# Side-chain swaps in an antibody Fv modeled against a Nakamurella DUF3263 protein

The binder covers a mostly helical surface of a DUF3263 domain-containing protein from Nakamurella. This surface mixes glutamates and basic residues with aliphatic and aromatic side chains, and it includes short loops that carry a phenylalanine and a tyrosine. All structures and outcomes here are computed, so the effects on binding are computational predictions that have not been measured experimentally.

Target sequence: MSTTQHRSIRDRMAARRAQQQHRQSLEQELASFATPAERLELELILSRYPDEKTAEVRDILSRQQVQAA

Starting Fv: VH: QVQLVQSGAEVKKPGSSVKVSCKASGGNFSQEAISWVRQAPGQGLEWMGGIFIIRSYTNYAQKFQGRVTITADESTSTAYMELSSLRSEDTAVYYCARLLLELDFERYRITNAIDIWGQGTTVTVSS VL: QSALTQPASVSASPGQSITISCTGTSSDIGRRNYVSWYQQHPGKAPKLLIFDVSDRASGVSHRFSGSKSGNTASLTISGLQAEDEADYYCASLAADARWVFGTGTKVTVL

Here is the predicted structure of the unmutated complex.
Amino acid sequence: MSTTQHRSIRDRMAARRAQQQHRQSLEQELASFATPAERLELELILSRYPDEKTAEVRDILSRQQVQAA
Amino acid sequence: QVQLVQSGAEVKKPGSSVKVSCKASGGNFSQEAISWVRQAPGQGLEWMGGIFIIRSYTNYAQKFQGRVTITADESTSTAYMELSSLRSEDTAVYYCARLLLELDFERYRITNAIDIWGQGTTVTVSS
Amino acid sequence: QSALTQPASVSASPGQSITISCTGTSSDIGRRNYVSWYQQHPGKAPKLLIFDVSDRASGVSHRFSGSKSGNTASLTISGLQAEDEADYYCASLAADARWVFGTGTKVTVL
């Protein structure tokens, strides 16, 4: 395995860890919008963007509602 | 860029009501959230409430619940704040301001801040 | 909702740094990271300086910085200039999508 190939693997692993940390942080932030008024704030945010850009956020929110039920 | 222009100064008697207007331009009004904040002479800023225009959903500070009504007219891009049963301590400058709510896709964060302010409307309540 | 507590006044000479504290509770500053700072010159509307605890608004000098620890947020103004003489307010999102402002701090440049 070449030195270039080892660096490429390390770079991909570092990017994956950063992505997981960002997603975990986003999940915690979204969970803090717990009351009906706070959930309506999220509705305003999501309505500004095309559905494809908000898919991850909508997926997190859907999972949080199922877990809370 | 969103701009907010408010109606002119008002002089009112105790027990009456005042309705202040806030005309928005330069954005998509139906997608905006407008807050109302007041400031009595020589005193600090006090949040009164706000409206999410897309659903006409209002949220009021507990202190003003029952006396304040916040509305919006999408056809004129104008928000309104009405304060009833006025007393001398309601003498203040009344500001409308935009509540910025944005999803930052690069930082995976939500921005939530009162950012753009109208020029203020002076309401004086005296006998 | 009780106002966030700020010192009534702070004074310093040009070129010095000052820090303005803003103390709340676990239901506002301690709950989430939506803290803002505003500058207000006499007779003017407030101007947003800092949002989301530490992010500078567009066009705001890097001399302004924000931070938070526990239930206390801080605004630091470095390299104090005459035009920084103004009133400064913090604000925090509290429970139930409500906002609360600080008591305000008058900054005097000596």
């Amino acid at each position: 395995m070449s030195t270039t190939q080892h660096r490429s693997i390390r770079d991909r692993m570092a990017a994956r860890r950063a992505q997981q940390q960002h997603r975990q942080s986003l999940e915690q932030e979204l969970a803090s919008f717990a009351t009906p008024a706070e959930r309506l704030e999220l509705e305003l945010i999501l309505s500004r963007y095309p559905d494809e850009k908000t898919a991850e956020v909508r997926d997190i929110l859907s999972r949080q509602q199922v877990q809370a039920a | 860029q969103v701009q907010l222009v408010q109606s002119g100064a008002e002089v009112k008697k105790p027990g009456s009501s005042v309705k202040v207007s806030c005309k928005a331009s330069g954005g998509n009004f139906s997608q905006e959230a407008i807050s109302w904040v007041r400031q009595a002479p020589g005193q600090g800023l006090e949040w009164m409430g706000g409206i999410f225009i897309i659903r006409s959903y209002t949220n009021y500070a507990q202190k003003f619940q029952g006396r304040v009504t916040i509305t919006a007219d999408e056809s004129t891009s104008t928000a309104y704040m009405e304060l009833s049963s006025l007393r001398s301590e309601d003498t203040a400058v009344y500001y409308c301001a935009r509540l910025l709510l944005e999803l930052d896709f690069e930082r995976y964060r939500i921005t939530n801040a009162i950012d753009i302010w109208g020029q203020g409307t002076t309401v004086t309540v005296s006998s | 909702q009780s106002a966030l507590t700020q010192p009534a006044s702070v004074s310093a000479s040009p070129g010095q740094s000052i820090t303005i504290s803003c103390t709340g509770t676990s239901s506002d500053i301690g709950r989430r990271n939506y803290v803002s700072w505003y500058q207000q010159h006499p007779g003017k509307a407030p101007k947003l300086l800092i949002f989301d605890v530490s992010d500078r608004a567009s066009g705001v000098s890097h001399r302004f910085s924000g931070s938070k620890s526990g239930n206390t947020a801080s605004l630091t103004i470095s390299g104090l200039q005459a035009e920084d003489e103004a009133d400064y307010y913090c604000a925090s999102l509290a429970a139930d999508a409500r906002w609360v402002f600080g008591t305000g701090t008058k900054v005097t440049v000596l």

Binder residues are marked HC (heavy chain) or LC (light chain), and residues without a prefix belong to the target. Numbering is sequential along each chain and follows no antibody scheme. Each mutant is made from, and compared with, the best design so far, called the parent.

## LC R31→Y

In the starting design, LC R31 of CDR-L1 forms a salt bridge with E38 and a hydrogen bond to the backbone of S32. The tyrosine mutant ranks far lower, and the swap is dropped.

The mutant cannot be placed on the target with confidence, so its contacts are unknown. Tyrosine lacks both the charge and the flexibility of arginine, and losing the pairing with E38 is a plausible cause.

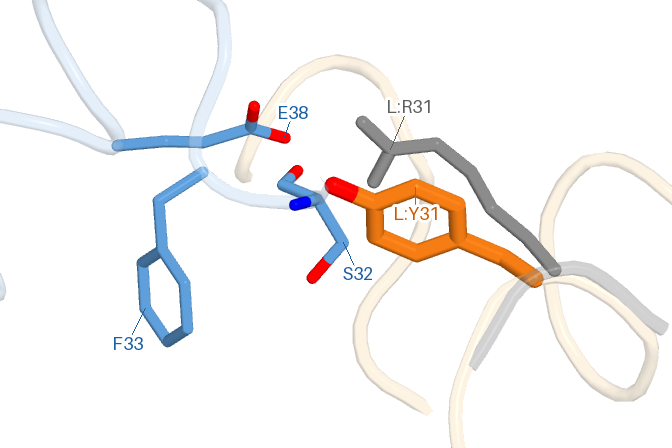
LC R31→Y laid onto the parent's pose near S32, F33 and E38, with the old side chain in gray, the new one in orange and target residues in blue. Here and below, any dashes link polar atoms that lie close in one sampled model; the text follows the consensus of the predictions, so the two can differ.

## HC Y108→R

HC Y108, in CDR-H3, rests against the helical residue H22. With arginine here, the Fv is a better predicted binder and becomes the parent.

HC R108 keeps the contact with H22 and adds a salt bridge to E56. Its long aliphatic stem can lie against the histidine while the charged tip reaches a carboxylate, a combination that probably accounts for the gain.

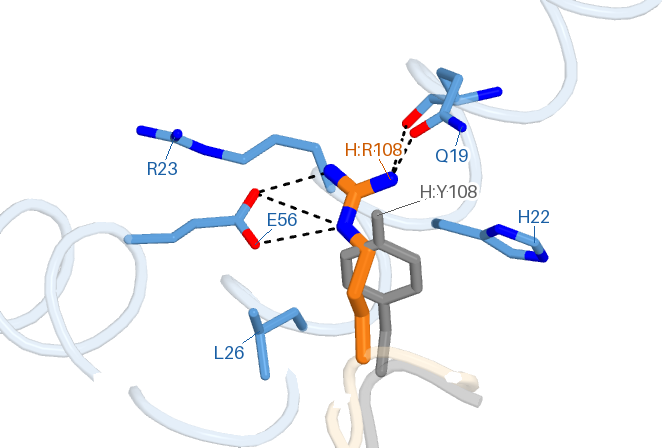
HC Y108→R with Q19, H22, R23, L26 and E56.

## HC Q31→K

HC Q31 of CDR-H1 meets R48, to which its backbone is hydrogen bonded. The lysine mutant ranks about level with the parent, so glutamine stays.

HC K31 retains the backbone bond, lies against S47 and hydrogen bonds to that residue's backbone. These additions bring no evident benefit, perhaps because the main-chain interaction matters most and either side chain allows it.

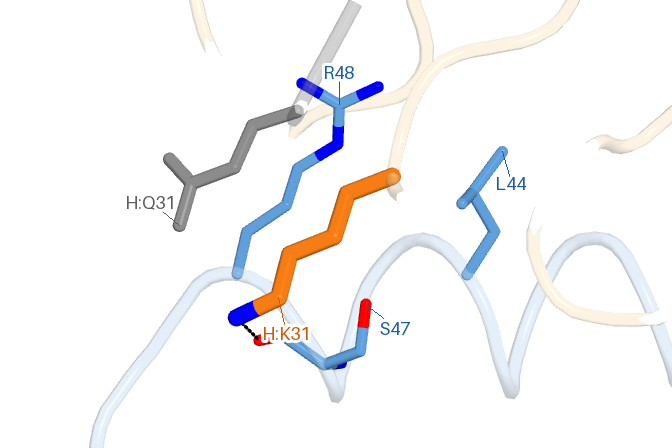
HC Q31→K with L44, S47 and R48.

## HC R108→V

The parent's HC R108 touches H22 and pairs with E56. Valine at this position underperforms in silico and is not kept.

The short side chain contacts L26 in place of both former partners. A small hydrophobic contact apparently cannot make up for the lost ion pair and the lost packing against the histidine.

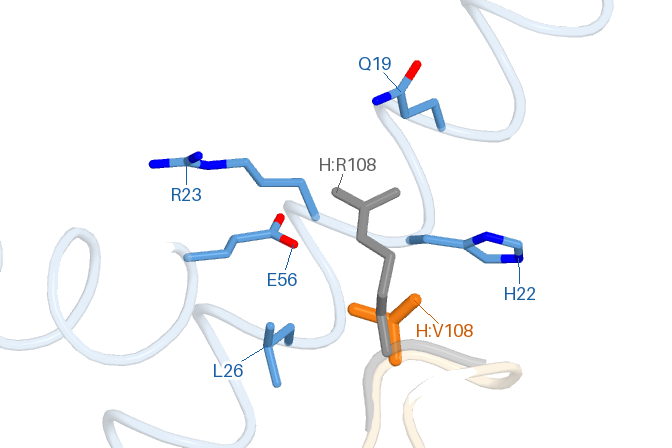
HC R108→V with Q19, H22, R23, L26 and E56.

## HC R108→F

This swap puts an aromatic ring in place of the arginine that spans H22 and E56. The result is a poorer predicted binder, and the parent is unchanged.

HC F108 still lies on H22 but offers E56 no charge. Elsewhere, the backbone of LC A97 gains a hydrogen bond to E38, and HC L103 loses touch with V57. Like the original tyrosine, phenylalanine falls short of arginine, suggesting that contact with H22 is only part of what this position can supply.

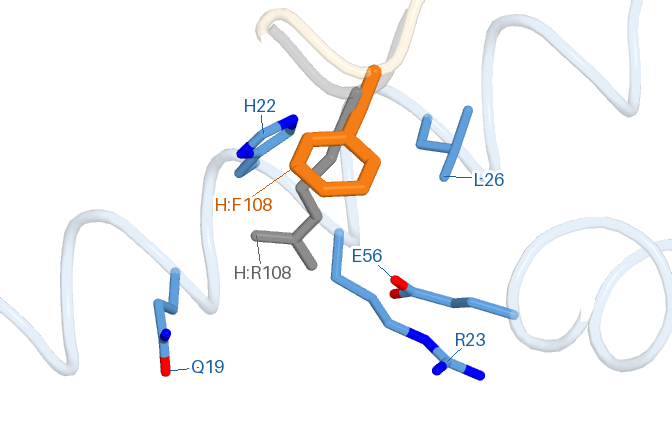
HC R108→F with Q19, H22, R23, L26 and E56.

## HC R108→I

Isoleucine, branched and nonpolar, next replaces HC R108, which touches H22 and E56. This mutant ranks far below the parent, which keeps its arginine.

HC I108 touches H22 and L26, and the backbone of the neighboring HC R107 gains a hydrogen bond to H22. The missing salt bridge is common to every uncharged residue tried here and is the likeliest shared weakness. The contacts do not explain why isoleucine's drop is so large.

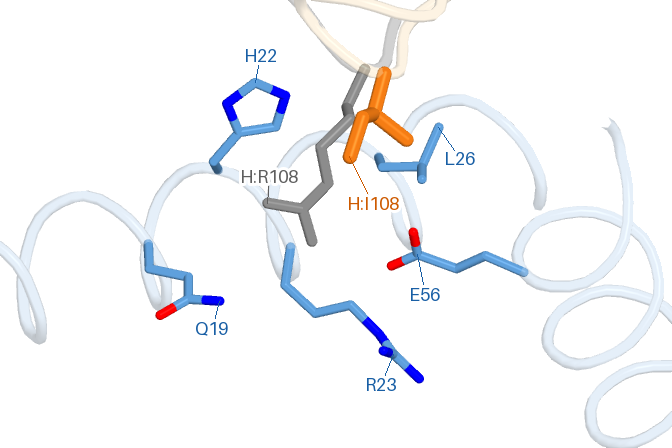
HC R108→I with Q19, H22, R23, L26 and E56.

## LC Y34→D

LC Y34 of CDR-L1 hydrogen bonds to E29 and packs against both E29 and F33. The aspartate mutant is a much poorer predicted binder and is set aside.

LC D34 makes no persistent contact with the target. The losses also spread: HC I110 no longer packs against E29, and LC R32 loses its packing on S32 and its salt bridge with E38, although LC A97 now touches E38. Aspartate removes the ring and brings negative charge toward an acidic patch, which probably unsettles this part of the interface.

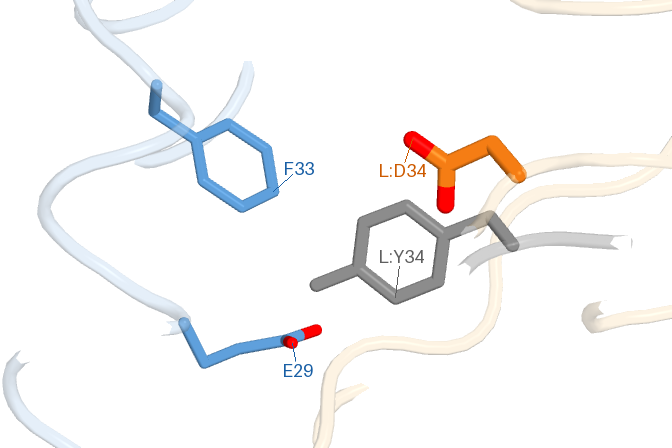
LC Y34→D with E29 and F33.

## HC I110→T

HC I110, in CDR-H3, lies against E29 and F33 and binds E29 through a backbone hydrogen bond. Threonine lowers the ranking, so isoleucine is retained.

HC T110 keeps the backbone bond and adds a side-chain hydrogen bond to E29, but the packing against E29 and F33 disappears. LC Y34 also stops packing on E29, while HC R108 picks up L26. Nonpolar bulk beside F33 seems to be worth more than an extra polar interaction, which must compete with water.

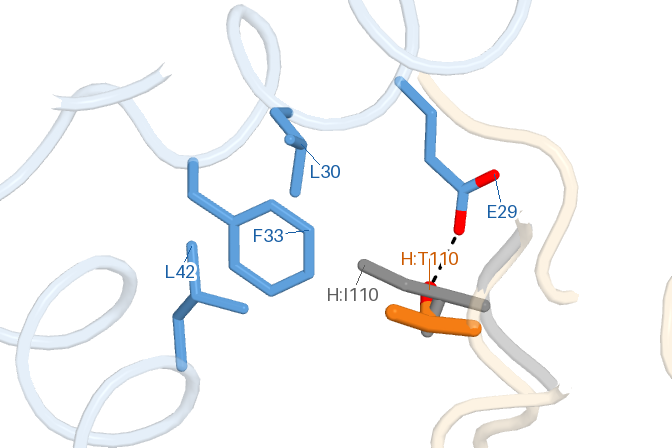
HC I110→T with E29, L30, F33 and L42.

## HC F105→Y

The ring of HC F105 in CDR-H3 sits against Y49 and K53, and the swap adds a hydroxyl to it. The mutant underperforms the parent in silico and is not carried forward.

HC Y105 touches the same residues, so the contacts do not account for the decline. One possibility is that the hydroxyl sheds water without finding a partner on the target.

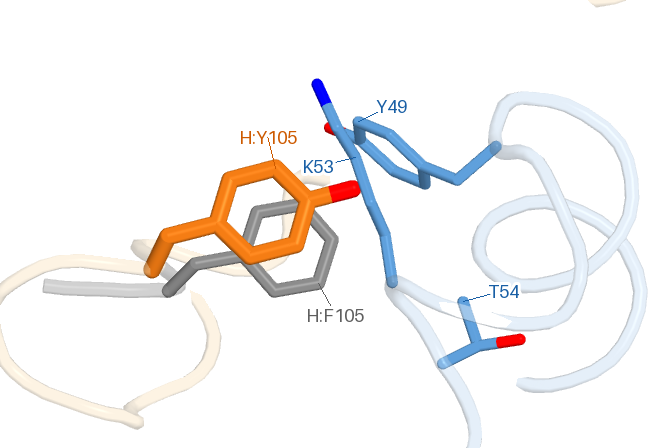
HC F105→Y with Y49, K53 and T54.

## LC Y34→L

Here leucine replaces the tyrosine that hydrogen bonds to E29 and lies across E29 and F33. Predicted binding is poorer, and LC Y34 remains.

LC L34 only grazes these residues. A new hydrogen bond from LC R32 to the S32 backbone and a contact between LC A97 and E38 do not make good the loss. Together with the aspartate mutant, this suggests that the site needs tyrosine's reach, ring and hydroxyl in some combination. Leucine may cost less than aspartate because it adds no negative charge.

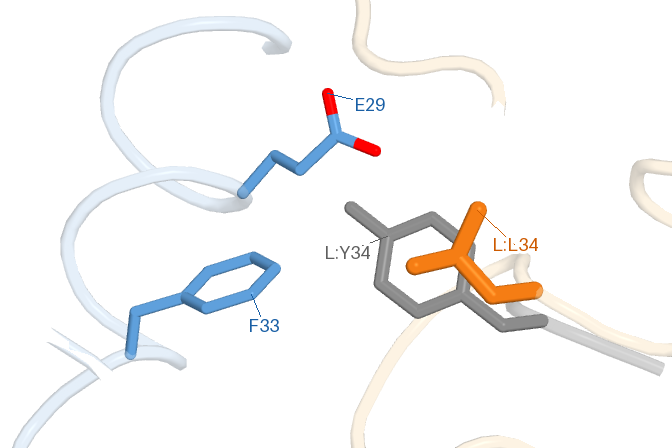
LC Y34→L with E29 and F33.

## HC L103→R

HC L103 of CDR-H3 packs against Y49 and V57, and its backbone hydrogen bonds to Y49. Arginine here underperforms by a wide margin in silico, leaving the parent as it was.

HC R103 still touches Y49, but the backbone bond and the V57 contact are gone, as is the packing of LC Y34 on E29. The surroundings are largely hydrophobic and the arginine finds no acidic partner, so its charge is probably costly to accommodate.

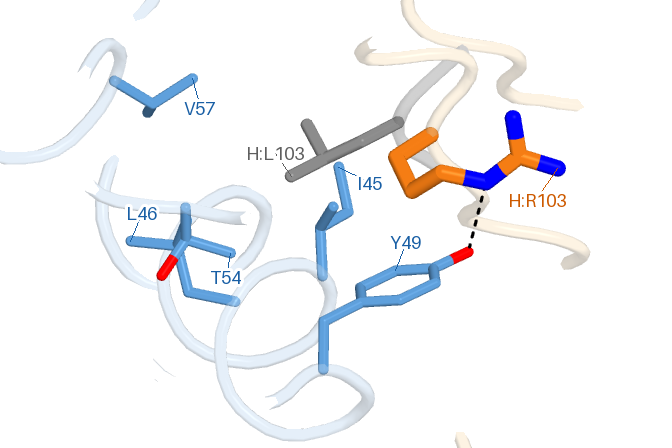
HC L103→R with I45, L46, Y49, T54 and V57.

## HC E102→D

HC E102, also in CDR-H3, makes only glancing contact with I45, R48 and Y49. Shortened by a methylene group, it gives a mutant that outperforms the parent in silico and takes its place.

HC D102 forms a salt bridge with R48, and it both hydrogen bonds to and packs against Y49. HC F105 gains a contact with T54, while HC L103 gives up V57 and its backbone bond to Y49. Since the charge is unchanged, the benefit likely comes from geometry, with the shorter side chain holding its carboxylate where R48 and Y49 can both engage it.

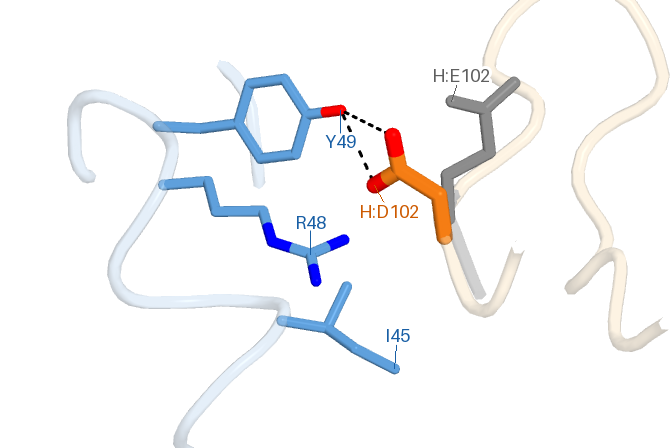
HC E102→D with I45, R48 and Y49.

## HC N112→R

HC N112 of CDR-H3 has no lasting contact with the target. The arginine mutant is a far poorer predicted binder, and the swap is discarded.

HC R112 does reach the target, touching F33 and forming a salt bridge with E41. However, HC L103 loses its contacts with I45 and Y49. In CDR-H2, HC R55 leaves L44 for L40 and a salt bridge with E43, and HC Y57 picks up A37. The large side chain may force the interface to rearrange, at a cost in hydrophobic packing that the new ion pairs do not repay.

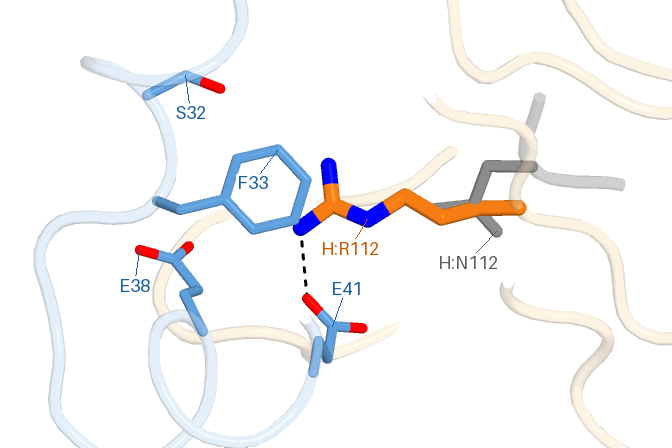
HC N112→R with S32, F33, E38 and E41.

## LC R32→I

In the current parent, LC R32 of CDR-L1 hydrogen bonds to S32, packs against S32 and F33, and pairs with E38. Isoleucine leaves the ranking essentially unchanged and is not adopted.

LC I32 merely brushes S32, while HC Y57 gains a contact with E41 and HC L103 gains one with L46. These may offset the losses, or the salt bridge may be dispensable while LC R31 remains available to E38.

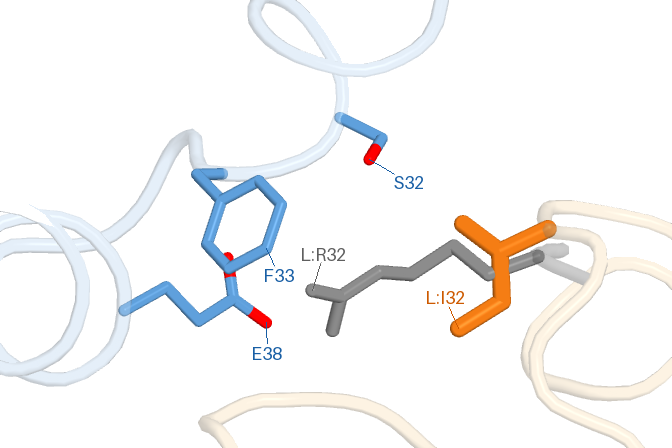
LC R32→I with S32, F33 and E38.

## HC L101→I

HC L101 in CDR-H3 lies against E41 and I45, with its backbone hydrogen bonded to R48. The isoleucine mutant performs comparably in silico, so the parent stands.

HC I101 preserves these contacts and adds L44. Around it, HC F52 shifts from L44 to L40, HC I54 gains L44 as HC R55 loses it, and HC L103 loses I45. HC Q31 also gains a hydrogen bond to the S47 backbone. Packing along the helix appears to be redistributed with no net gain.

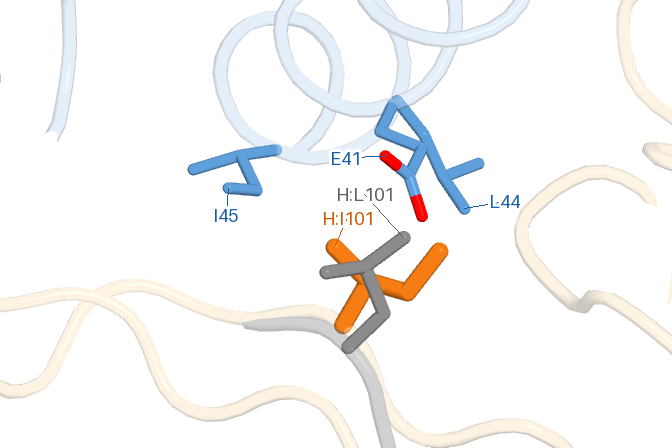
HC L101→I with E41, L44 and I45.

## HC F52→I

HC F52 of CDR-H2 rests on E41 and L44. With isoleucine in its place, the Fv is neither a better nor a poorer predicted binder, and phenylalanine is kept.

HC I52 touches the same residues and also L40. HC R55 trades L44 for a salt bridge with E43, HC Y57 gains A37, and HC Q31 bonds to the S47 backbone. Meanwhile, HC L103 loses Y49 and LC R32 loses F33. This site seems to accept nonpolar bulk whether or not it is aromatic.

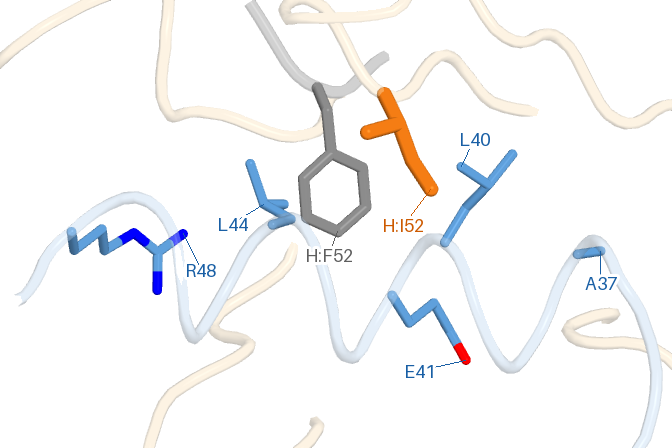
HC F52→I with A37, L40, E41, L44 and R48.

## The final design

The best design carries HC Y108→R and HC E102→D, and it ranks far higher than the starting Fv. Its interface is predicted with moderate confidence, and in this model HC R108 also hydrogen bonds to Q19.

Final Fv: VH: QVQLVQSGAEVKKPGSSVKVSCKASGGNFSQEAISWVRQAPGQGLEWMGGIFIIRSYTNYAQKFQGRVTITADESTSTAYMELSSLRSEDTAVYYCARLLLDLDFERRRITNAIDIWGQGTTVTVSS VL: QSALTQPASVSASPGQSITISCTGTSSDIGRRNYVSWYQQHPGKAPKLLIFDVSDRASGVSHRFSGSKSGNTASLTISGLQAEDEADYYCASLAADARWVFGTGTKVTVL

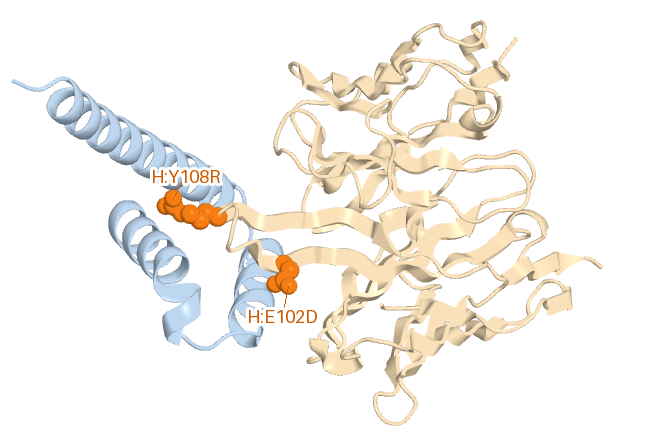
The final complex, with the target in pale blue, the binder in pale orange, and the side chains from HC Y108→R and HC E102→D as orange spheres.

## What this target asks of a binder

The predictions favor charges placed where they can meet a partner without disturbing the packing: arginine at HC 108 for H22 and E56, aspartate at HC 102 for R48 and Y49, and arginine at LC 31 for S32 and E38. They also favor tyrosine at LC 34 and isoleucine at HC 110 around E29 and F33, with leucine at HC 103 and phenylalanine at HC 105 beside Y49.

There is more latitude at HC 52 and HC 101, where isoleucine serves about as well as the original hydrophobic residues. Lysine at HC 31 and isoleucine at LC 32 are likewise tolerated.

The models disfavor uncharged residues at HC 108, tyrosine at LC 31, aspartate or leucine at LC 34, and hydroxyl-bearing replacements at HC 105 and HC 110. Arginine at HC 103 or HC 112 is strongly disfavored, and the latter shows that a new salt bridge can accompany poorer predicted binding when the surrounding contacts are disrupted.